# An antibody interface with a barstar domain protein

The target is a protein containing a barstar (barnase inhibitor) domain. Its binding site is largely helical, with acidic residues set among aromatic and aliphatic ones, and the binder is an antibody Fv. All structures and binding effects described here are computed predictions rather than experimental observations.

Target sequence: MKNKIHYILKQNIDEILSSEDFVILFDGKKIRNKNELFSFLEETMDLPDSDNWSSLIDWLTDLSWLKADKYAFVFDNYNSFLADDFVSKELFLEILKEDVLPWWENDAKKYVVGGVAKSFQVYIIKND

Starting design: VH: EVQLVQSGAEVKKPGASVKVSCKASGYTRTHYDMHWVRQAPGQGLEWIGYIFPVDGYTTYARKFQGRVTMTADTSTSTVYMELSSLRSEDTAVYYCARSLPGKHSGFAYWGQGTLVTVSS VL: DVQVTQSPSSLSASVGDRVTITCRSSQSLLRSAGINVLSWYLHKPGKAPQLLIYEASTRASGVPDRFSGSGSGTDFTLTISSLQPEDFATYYCQQRLSDPITFGQGTKVEIK

Backbone model:
């Protein structure tokens, strides 16, 4: 199963997601900078208090407290997402693409004794 | 392969500062921590702290807080560890190290070490 | 802080001997995903430390199969099934459950 970043139309999201997905909906209009992103993730994922990218990578490659096998990050209003903090926007997407998605697709099975792959998908909703 | 190459040995007087560099070469993932570990003569390995080069975030062991500063120059793939207010017990070999993916994978890559000698 | 303690502090052995070194943690190193965040290193004078084992039991690339790690939670063991001349070194365990990262005090293995 390939984990990747998808660009989709808003009307298609319900047919793509299942009841088994742990879904995080990012409203780009409400998340303007790095601090707001970390606060959002702490609230929505019970992410331990984290104020740096290294810790975020560590937690997103762990996920053991959530007990789900399928994850979906869904971005609505993506043009507004981290609009006040372009460096953080680019870095967060790079972290998802280069660290988090490959980890759950293949690397967890390779490096973790008893590790399992997880479905982890990123959906960016195009402007409608 | 990933290689970590450190700056050469240093001799310092008590009260001085030392700055050790660690240059990474070879293919690397862009989002990783660089750790610093030291070994004093006759002693074990001691973790000093780490830096995340992309944004400069650092965490230091409590023993070194206030005396250590880690910085990075991503354009040259180099990190630095500066230790100030040197004492004779800071005489040690200082290593930079980094892990494979995730913090649970241990330190797979190490620099060759830099001997720092603090003597009057 | 999480502390790890090794036993013995030193030992003497002959080539071909089976050697065991233990590491005990002040807190469980078992993450809920079944990962024990404990590593073992070999360190020789004048050389950088070498990763032998990570996640308690996974051998690092290029490490001979005479090295094995076992244990879970708070108690861990490094085993060298048949000691070779190049295995004379100091061995360290390391926890990575939380910062500060800590190493055991070391176990010096001397060849008789």

Binder residues carry H: for the heavy chain or L: for the light chain, and target residues have no prefix. Numbering is sequential along each chain. Each variant is made from, and compared with, the best design so far, called the working design.

## CDR-H2 and the surface around W53

The first variant, H:Y50->Q/H:F52->L/H:Y57->E/L:Y54->E, reads as a large loss in predicted affinity. In the starting design, H:F52 lies against W53, S54 and I57, and H:Y57 packs against and hydrogen-bonds to N52. H:Y50 grazes N52 and S54, as L:Y54 does Y111. The variant has no reliable bound arrangement. Losing aromatic surface and adding negative charge near an acidic site are both plausible causes.

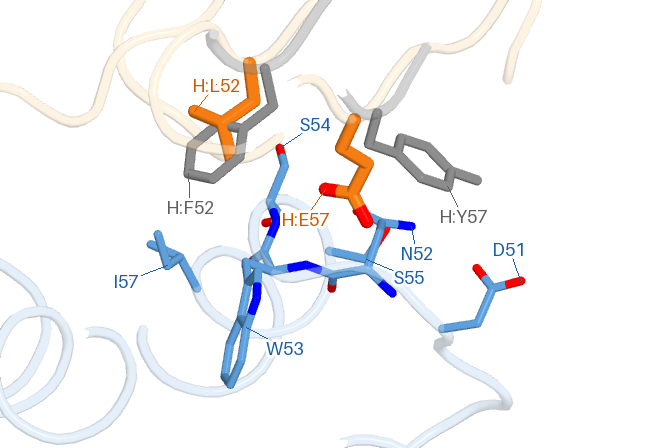
H:F52->L and H:Y57->E near N52, W53, S54 and I57, overlaid on the earlier pose, with old side chains gray, new ones orange and target residues blue. Dashes in these pictures mark polar contacts in a single prediction; some don't hold up in repeat predictions, and the text doesn't count them.

If H:D55->Y/H:P101->L is made, the binder is expected to bind far worse. H:D55 forms a salt bridge with K34 and rests on W53, while H:P101 only brushes W103. Tyrosine cannot keep the charge pair, and leucine frees a backbone that proline restrains. Either could matter, but the variant cannot be placed well enough to tell.

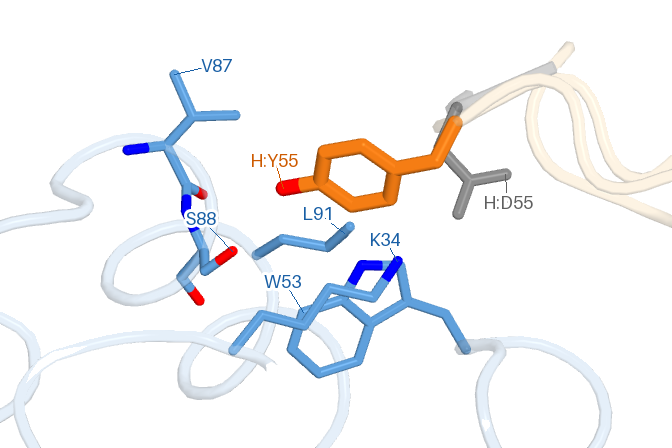
H:D55->Y near K34, W53 and L91, overlaid on the earlier pose.

## The loops facing D58 and D62

For H:K103->R/L:V37->Y, the takeaway is that predicted binding improves. The lysine scarcely reaches D58, whereas the arginine makes a salt bridge and a backbone-to-backbone hydrogen bond with it and packs against D58 and W59. The valine has no stable contact, whereas the tyrosine lies against W59 and D62 and hydrogen-bonds to D62 and S64. The pose shifts, and L:I35 meets S64. Large hydrogen-bond donors appear to suit this acidic, aromatic patch, and both swaps enter the working design with the credit shared.

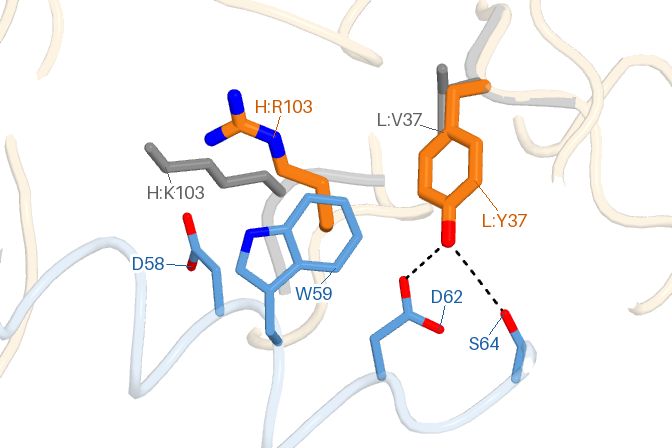
H:K103->R and L:V37->Y with D58, W59, D62 and S64, the old binder overlaid on the new pose.

Compared with the working design, H:H31->Y/H:D33->E/H:G102->L/L:A33->E produces far looser modelled binding. Beforehand, H:H31 hydrogen-bonds to E94 and D99, H:D33 to S54 and the H:G102 backbone to T61, while L:A33 rests on W65. No dependable pose emerges afterwards. Tyrosine may fit the histidine's polar niche poorly, but that swap is not isolated.

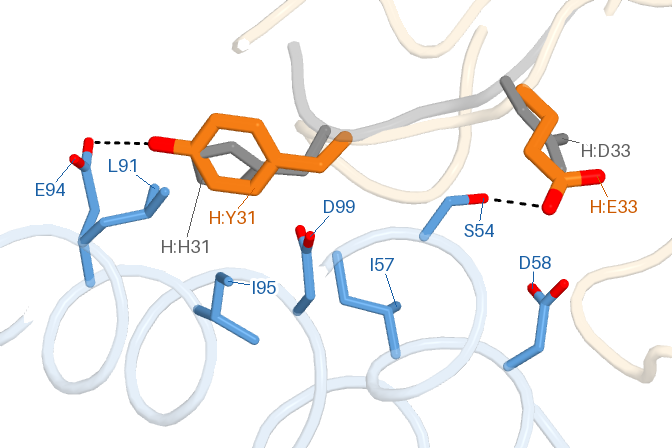
H:H31->Y and H:D33->E among S54, D58, E94 and D99.

Versus the working design, H:G102->L/L:A33->E alone is predicted to bind worse. Leucine packs against D62 and V112, but the hydrogen bond to T61 goes, as does the backbone pairing of H:R103 with D58. L:E33 keeps the contact with W65. The leucine may therefore be unsettling CDR-H3. This loss is milder than the previous one, suggesting that at least one CDR-H1 swap adds harm there.

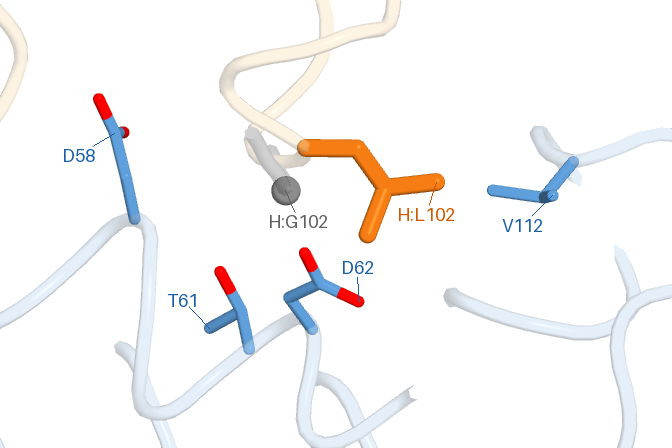
H:G102->L beside D58, T61, D62 and V112.

When H:Y50->L/H:F52->T/L:R31->V/L:I35->Q is set against the working design, its computed binding is far inferior. The swaps remove the rings covering W53, S54 and I57, alter the L:I35 contact with S64, and take away an arginine that hydrogen-bonds to the D46 backbone and leans on P48 and W65. The variant's placement is uncertain, perhaps because both chains lose support together.

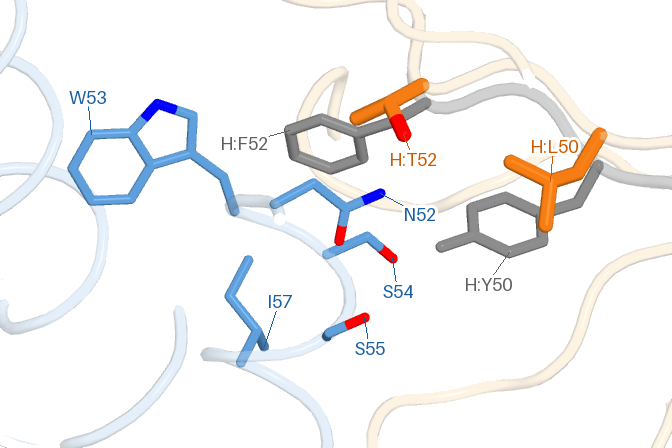
H:F52->T and H:Y50->L near W53, S54 and I57.

The single swap L:R96->E reads as a loss in predicted affinity. The arginine forms a salt bridge with D58, while the glutamate finds no lasting partner. H:R103 also loses its salt bridge and backbone pairing with D58, and L:Y37 its hydrogen bond to D62. Reversing the charge probably repels the acidic patch and disturbs the neighbouring contacts.

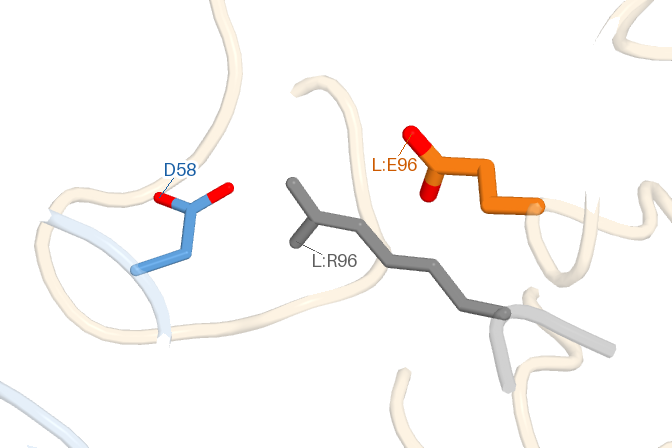
L:R96->E beside D58.

If H:G102->P is made, the binder is expected to bind better. Proline gives up the backbone hydrogen bond to T61 and packs against D62 and W103. H:R103 exchanges its backbone pairing with D58 for another backbone hydrogen bond to that residue, H:D33 no longer sits close to the like charge of D58, and H:R29 meets D99. Leucine here also trades the T61 bond for packing, so proline's advantage may lie in its compact, rigid ring. The swap is kept.

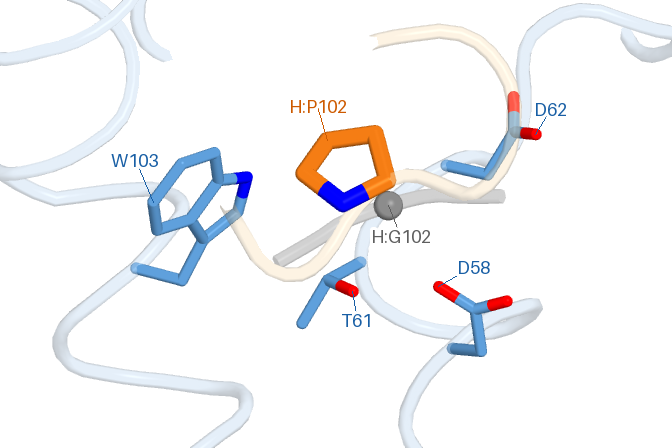
H:G102->P with D58, T61, D62 and W103.

## The edges at W65 and Y111

For L:A33->L, the conclusion is that predicted binding deteriorates. Alanine fits against S64 and W65, but leucine retains only S64, and L:R31 and L:S32 lose their own contacts with W65. H:R29 also stops packing against D99. New contacts of H:H31 with I95 and L:T58 with V113 do not compensate, suggesting that a branched hydrophobic side chain displaces this part of CDR-L1.

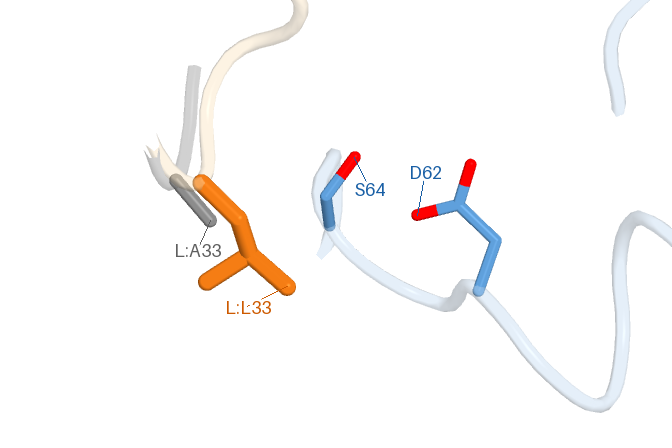
L:A33->L near D62 and S64, the old binder overlaid on the new pose.

Relative to the working design, H:D55->Y/L:A33->S produces far looser predicted binding. H:D55 now only skims W53, and L:A33 sits against S64 and W65. These modest contacts do not explain why the variant lacks a credible pose. H:D55->Y has now appeared in two severe losses, which makes it suspect, though it has a companion swap each time.

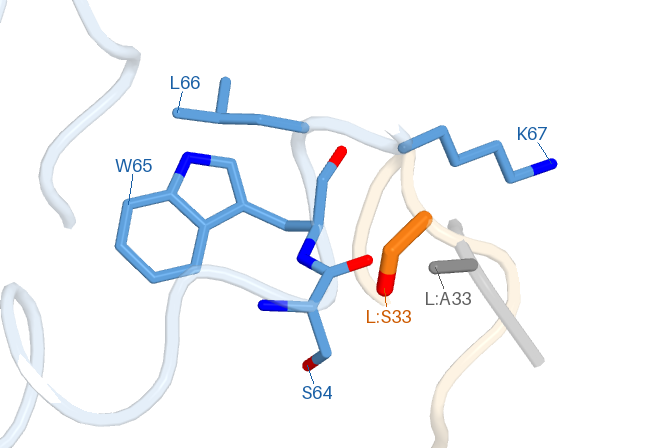
L:A33->S beside S64, W65, L66 and K67.

Versus the working design, H:S105->R/H:A108->D/L:S32->G/L:A33->E is predicted to bind better. Where H:S105 has no regular contact, arginine lies against W103 and Y111, aromatic partners that suit its flat, charged end. H:D108, like the alanine it replaces, makes no steady contact. L:G32 loses the serine's hydrogen bond to the W65 backbone, and L:E33 merely brushes S64 and K67.

Elsewhere, L:Y54 gains a hydrogen bond to the Y111 backbone, H:H31 meets I95 and H:P101 moves from T61 to I57, while packing of H:L100 with Y111 and H:R29 with D99 is lost. The arginine is a plausible but unproven source of the gain, and all four swaps are carried forward.

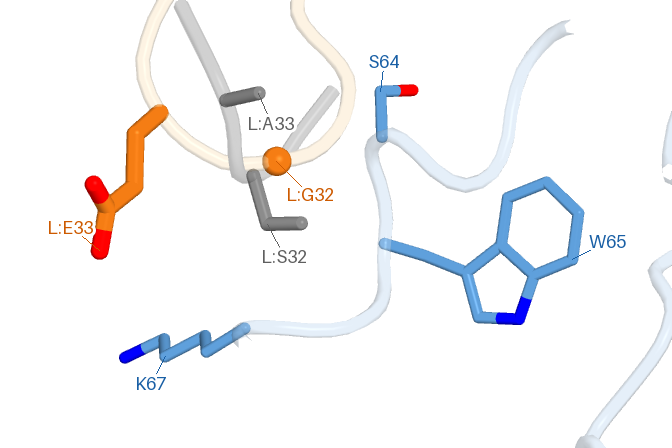
L:A33->E and L:S32->G near S64, W65 and K67, the old binder overlaid on the new pose.

When L:I35->V is set against the working design, its computed binding is about the same. Isoleucine lightly touches D62 and S64, and valine lightly touches V112. One marginal contact seems to replace another, and isoleucine stays.

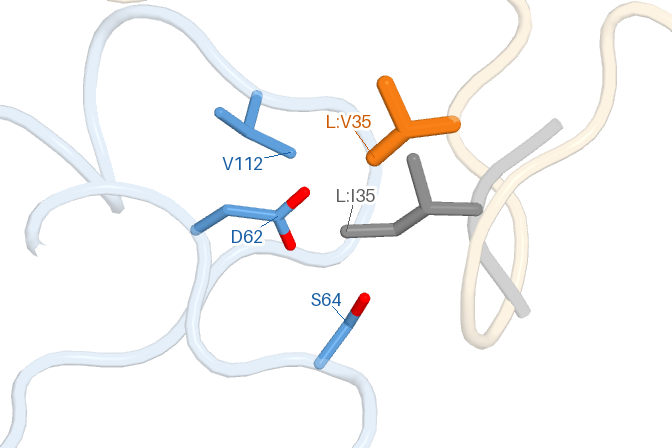
L:I35->V with D62, S64 and V112.

## CDR-H1 and the light-chain loops

H:T30->S reads as no real difference in predicted affinity. Although the threonine hydrogen-bonds to E98 in the starting design, neither it nor serine holds a stable contact at this stage. Its methyl group probably contributes little, and the working design is unchanged.

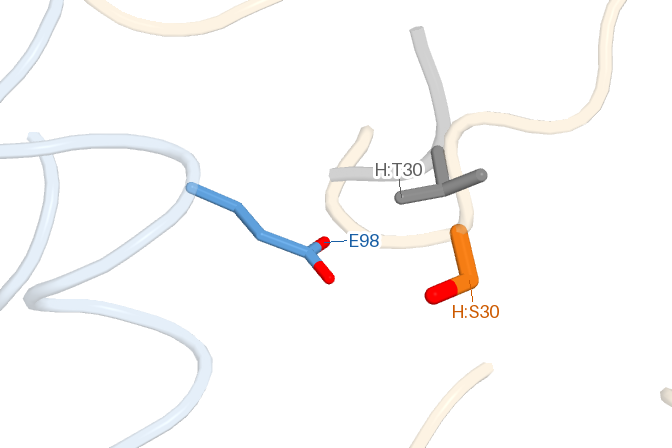
H:T30->S near E98.

If H:H31->R/H:F52->S/L:G32->Y/L:Y37->H is made, the binder is expected to bind far worse. H:H31 nestles among I57, E94, I95 and D99, hydrogen-bonding to the last. H:F52 covers W53, S54 and I57, L:Y37 hydrogen-bonds to D62, and L:G32 grazes S64 and W65. With no trustworthy pose the swaps cannot be judged separately, but added positive charge apparently cannot make up for the changes in shape.

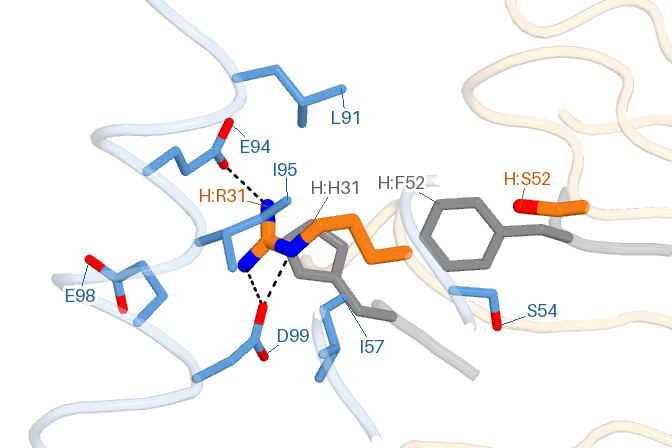
H:H31->R and H:F52->S among S54, I57, E94, I95 and D99.

For H:D33->E by itself, the takeaway is that predicted binding improves. Glutamate keeps the hydrogen bond to S54 and, being a methylene longer, also packs against it. H:H31 reaches L91, H:D55 regains its salt bridge with K34, and H:R103 meets S55. These gains appear to outweigh the loss of the H:R103 salt bridge with D58 and of packing by H:R105 on W103 and L:R31 on P48. The swap is kept, and its earlier presence in a poor variant shows that a group's outcome need not apply to each member.

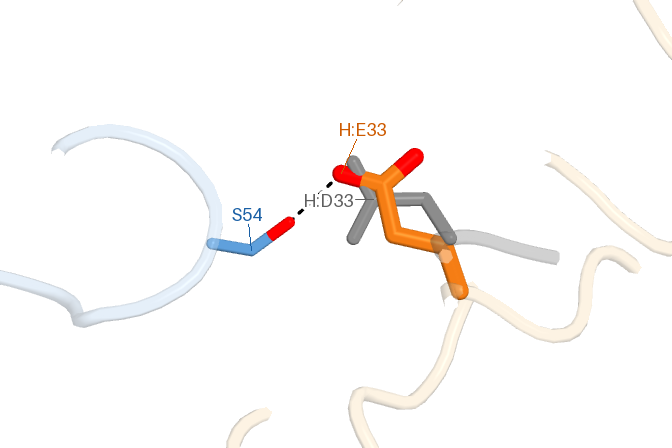
H:D33->E beside S54.

Compared with the working design, L:R31->V/L:T58->F produces looser modelled binding. L:R31 now forms salt bridges with D58 and D62 and rests on W59, whereas valine only brushes S64. Phenylalanine turns the threonine's faint contacts into packing against Y111, V112 and V113. H:R103 recovers its D58 salt bridge, but H:E33 comes close to that like charge, and the H:D55 bridge to K34 and the H:H31 contact with L91 are lost. The added hydrophobic contact seems not to repay the lost charge pairing.

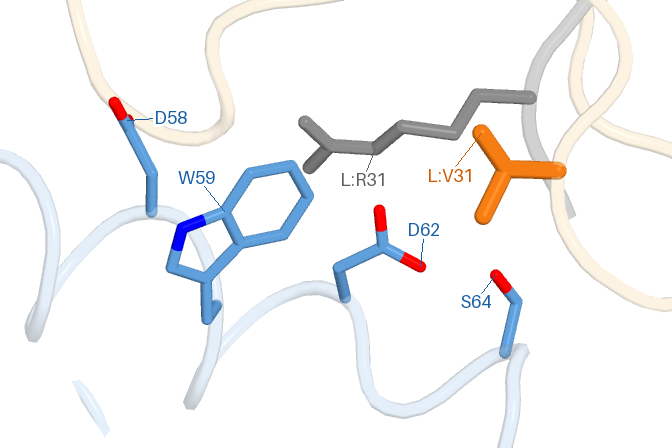
L:R31->V with D58, W59, D62 and S64.

## The interface as a whole

The best design carries H:D33->E/H:G102->P/H:K103->R/H:S105->R/H:A108->D/L:S32->G/L:A33->E/L:V37->Y. It is predicted to bind far better than the starting design, and its interface is modelled with confidence.

Final design: VH: EVQLVQSGAEVKKPGASVKVSCKASGYTRTHYEMHWVRQAPGQGLEWIGYIFPVDGYTTYARKFQGRVTMTADTSTSTVYMELSSLRSEDTAVYYCARSLPPRHRGFDYWGQGTLVTVSS VL: DVQVTQSPSSLSASVGDRVTITCRSSQSLLRGEGINYLSWYLHKPGKAPQLLIYEASTRASGVPDRFSGSGSGTDFTLTISSLQPEDFATYYCQQRLSDPITFGQGTKVEIK

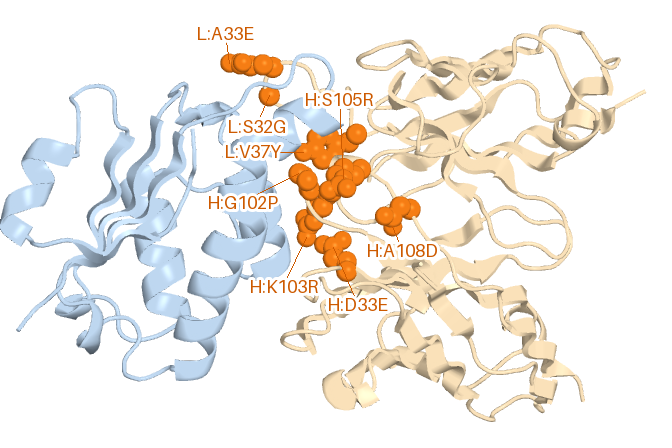
The final complex, with the target pale blue, the binder pale orange and side chains that differ from the start as orange spheres.

The predictions favor positive charge and hydrogen-bond donors facing D58 and D62: arginine at H:103, L:31 and L:96, and tyrosine at L:37, although the contacts of the last two are seen in intermediate designs. They favor a compact proline at H:102 against T61 and W103, and glutamate at H:33 against S54, the two gains isolated by single swaps. Arginine at H:105, against Y111, has support only as part of a group.

The predictions also favor keeping the H:F52 ring over W53 and I57, H:Y57 at N52, H:H31 at E94 and D99, and H:D55 near K34, though each is replaced only in combination. Conservative swaps at H:30 and L:35 make little predicted difference. The changes to avoid are an acid at L:96, leucine at L:33, probably leucine at H:102 and tyrosine at H:55, and combinations that strip the aromatic residues from CDR-H2.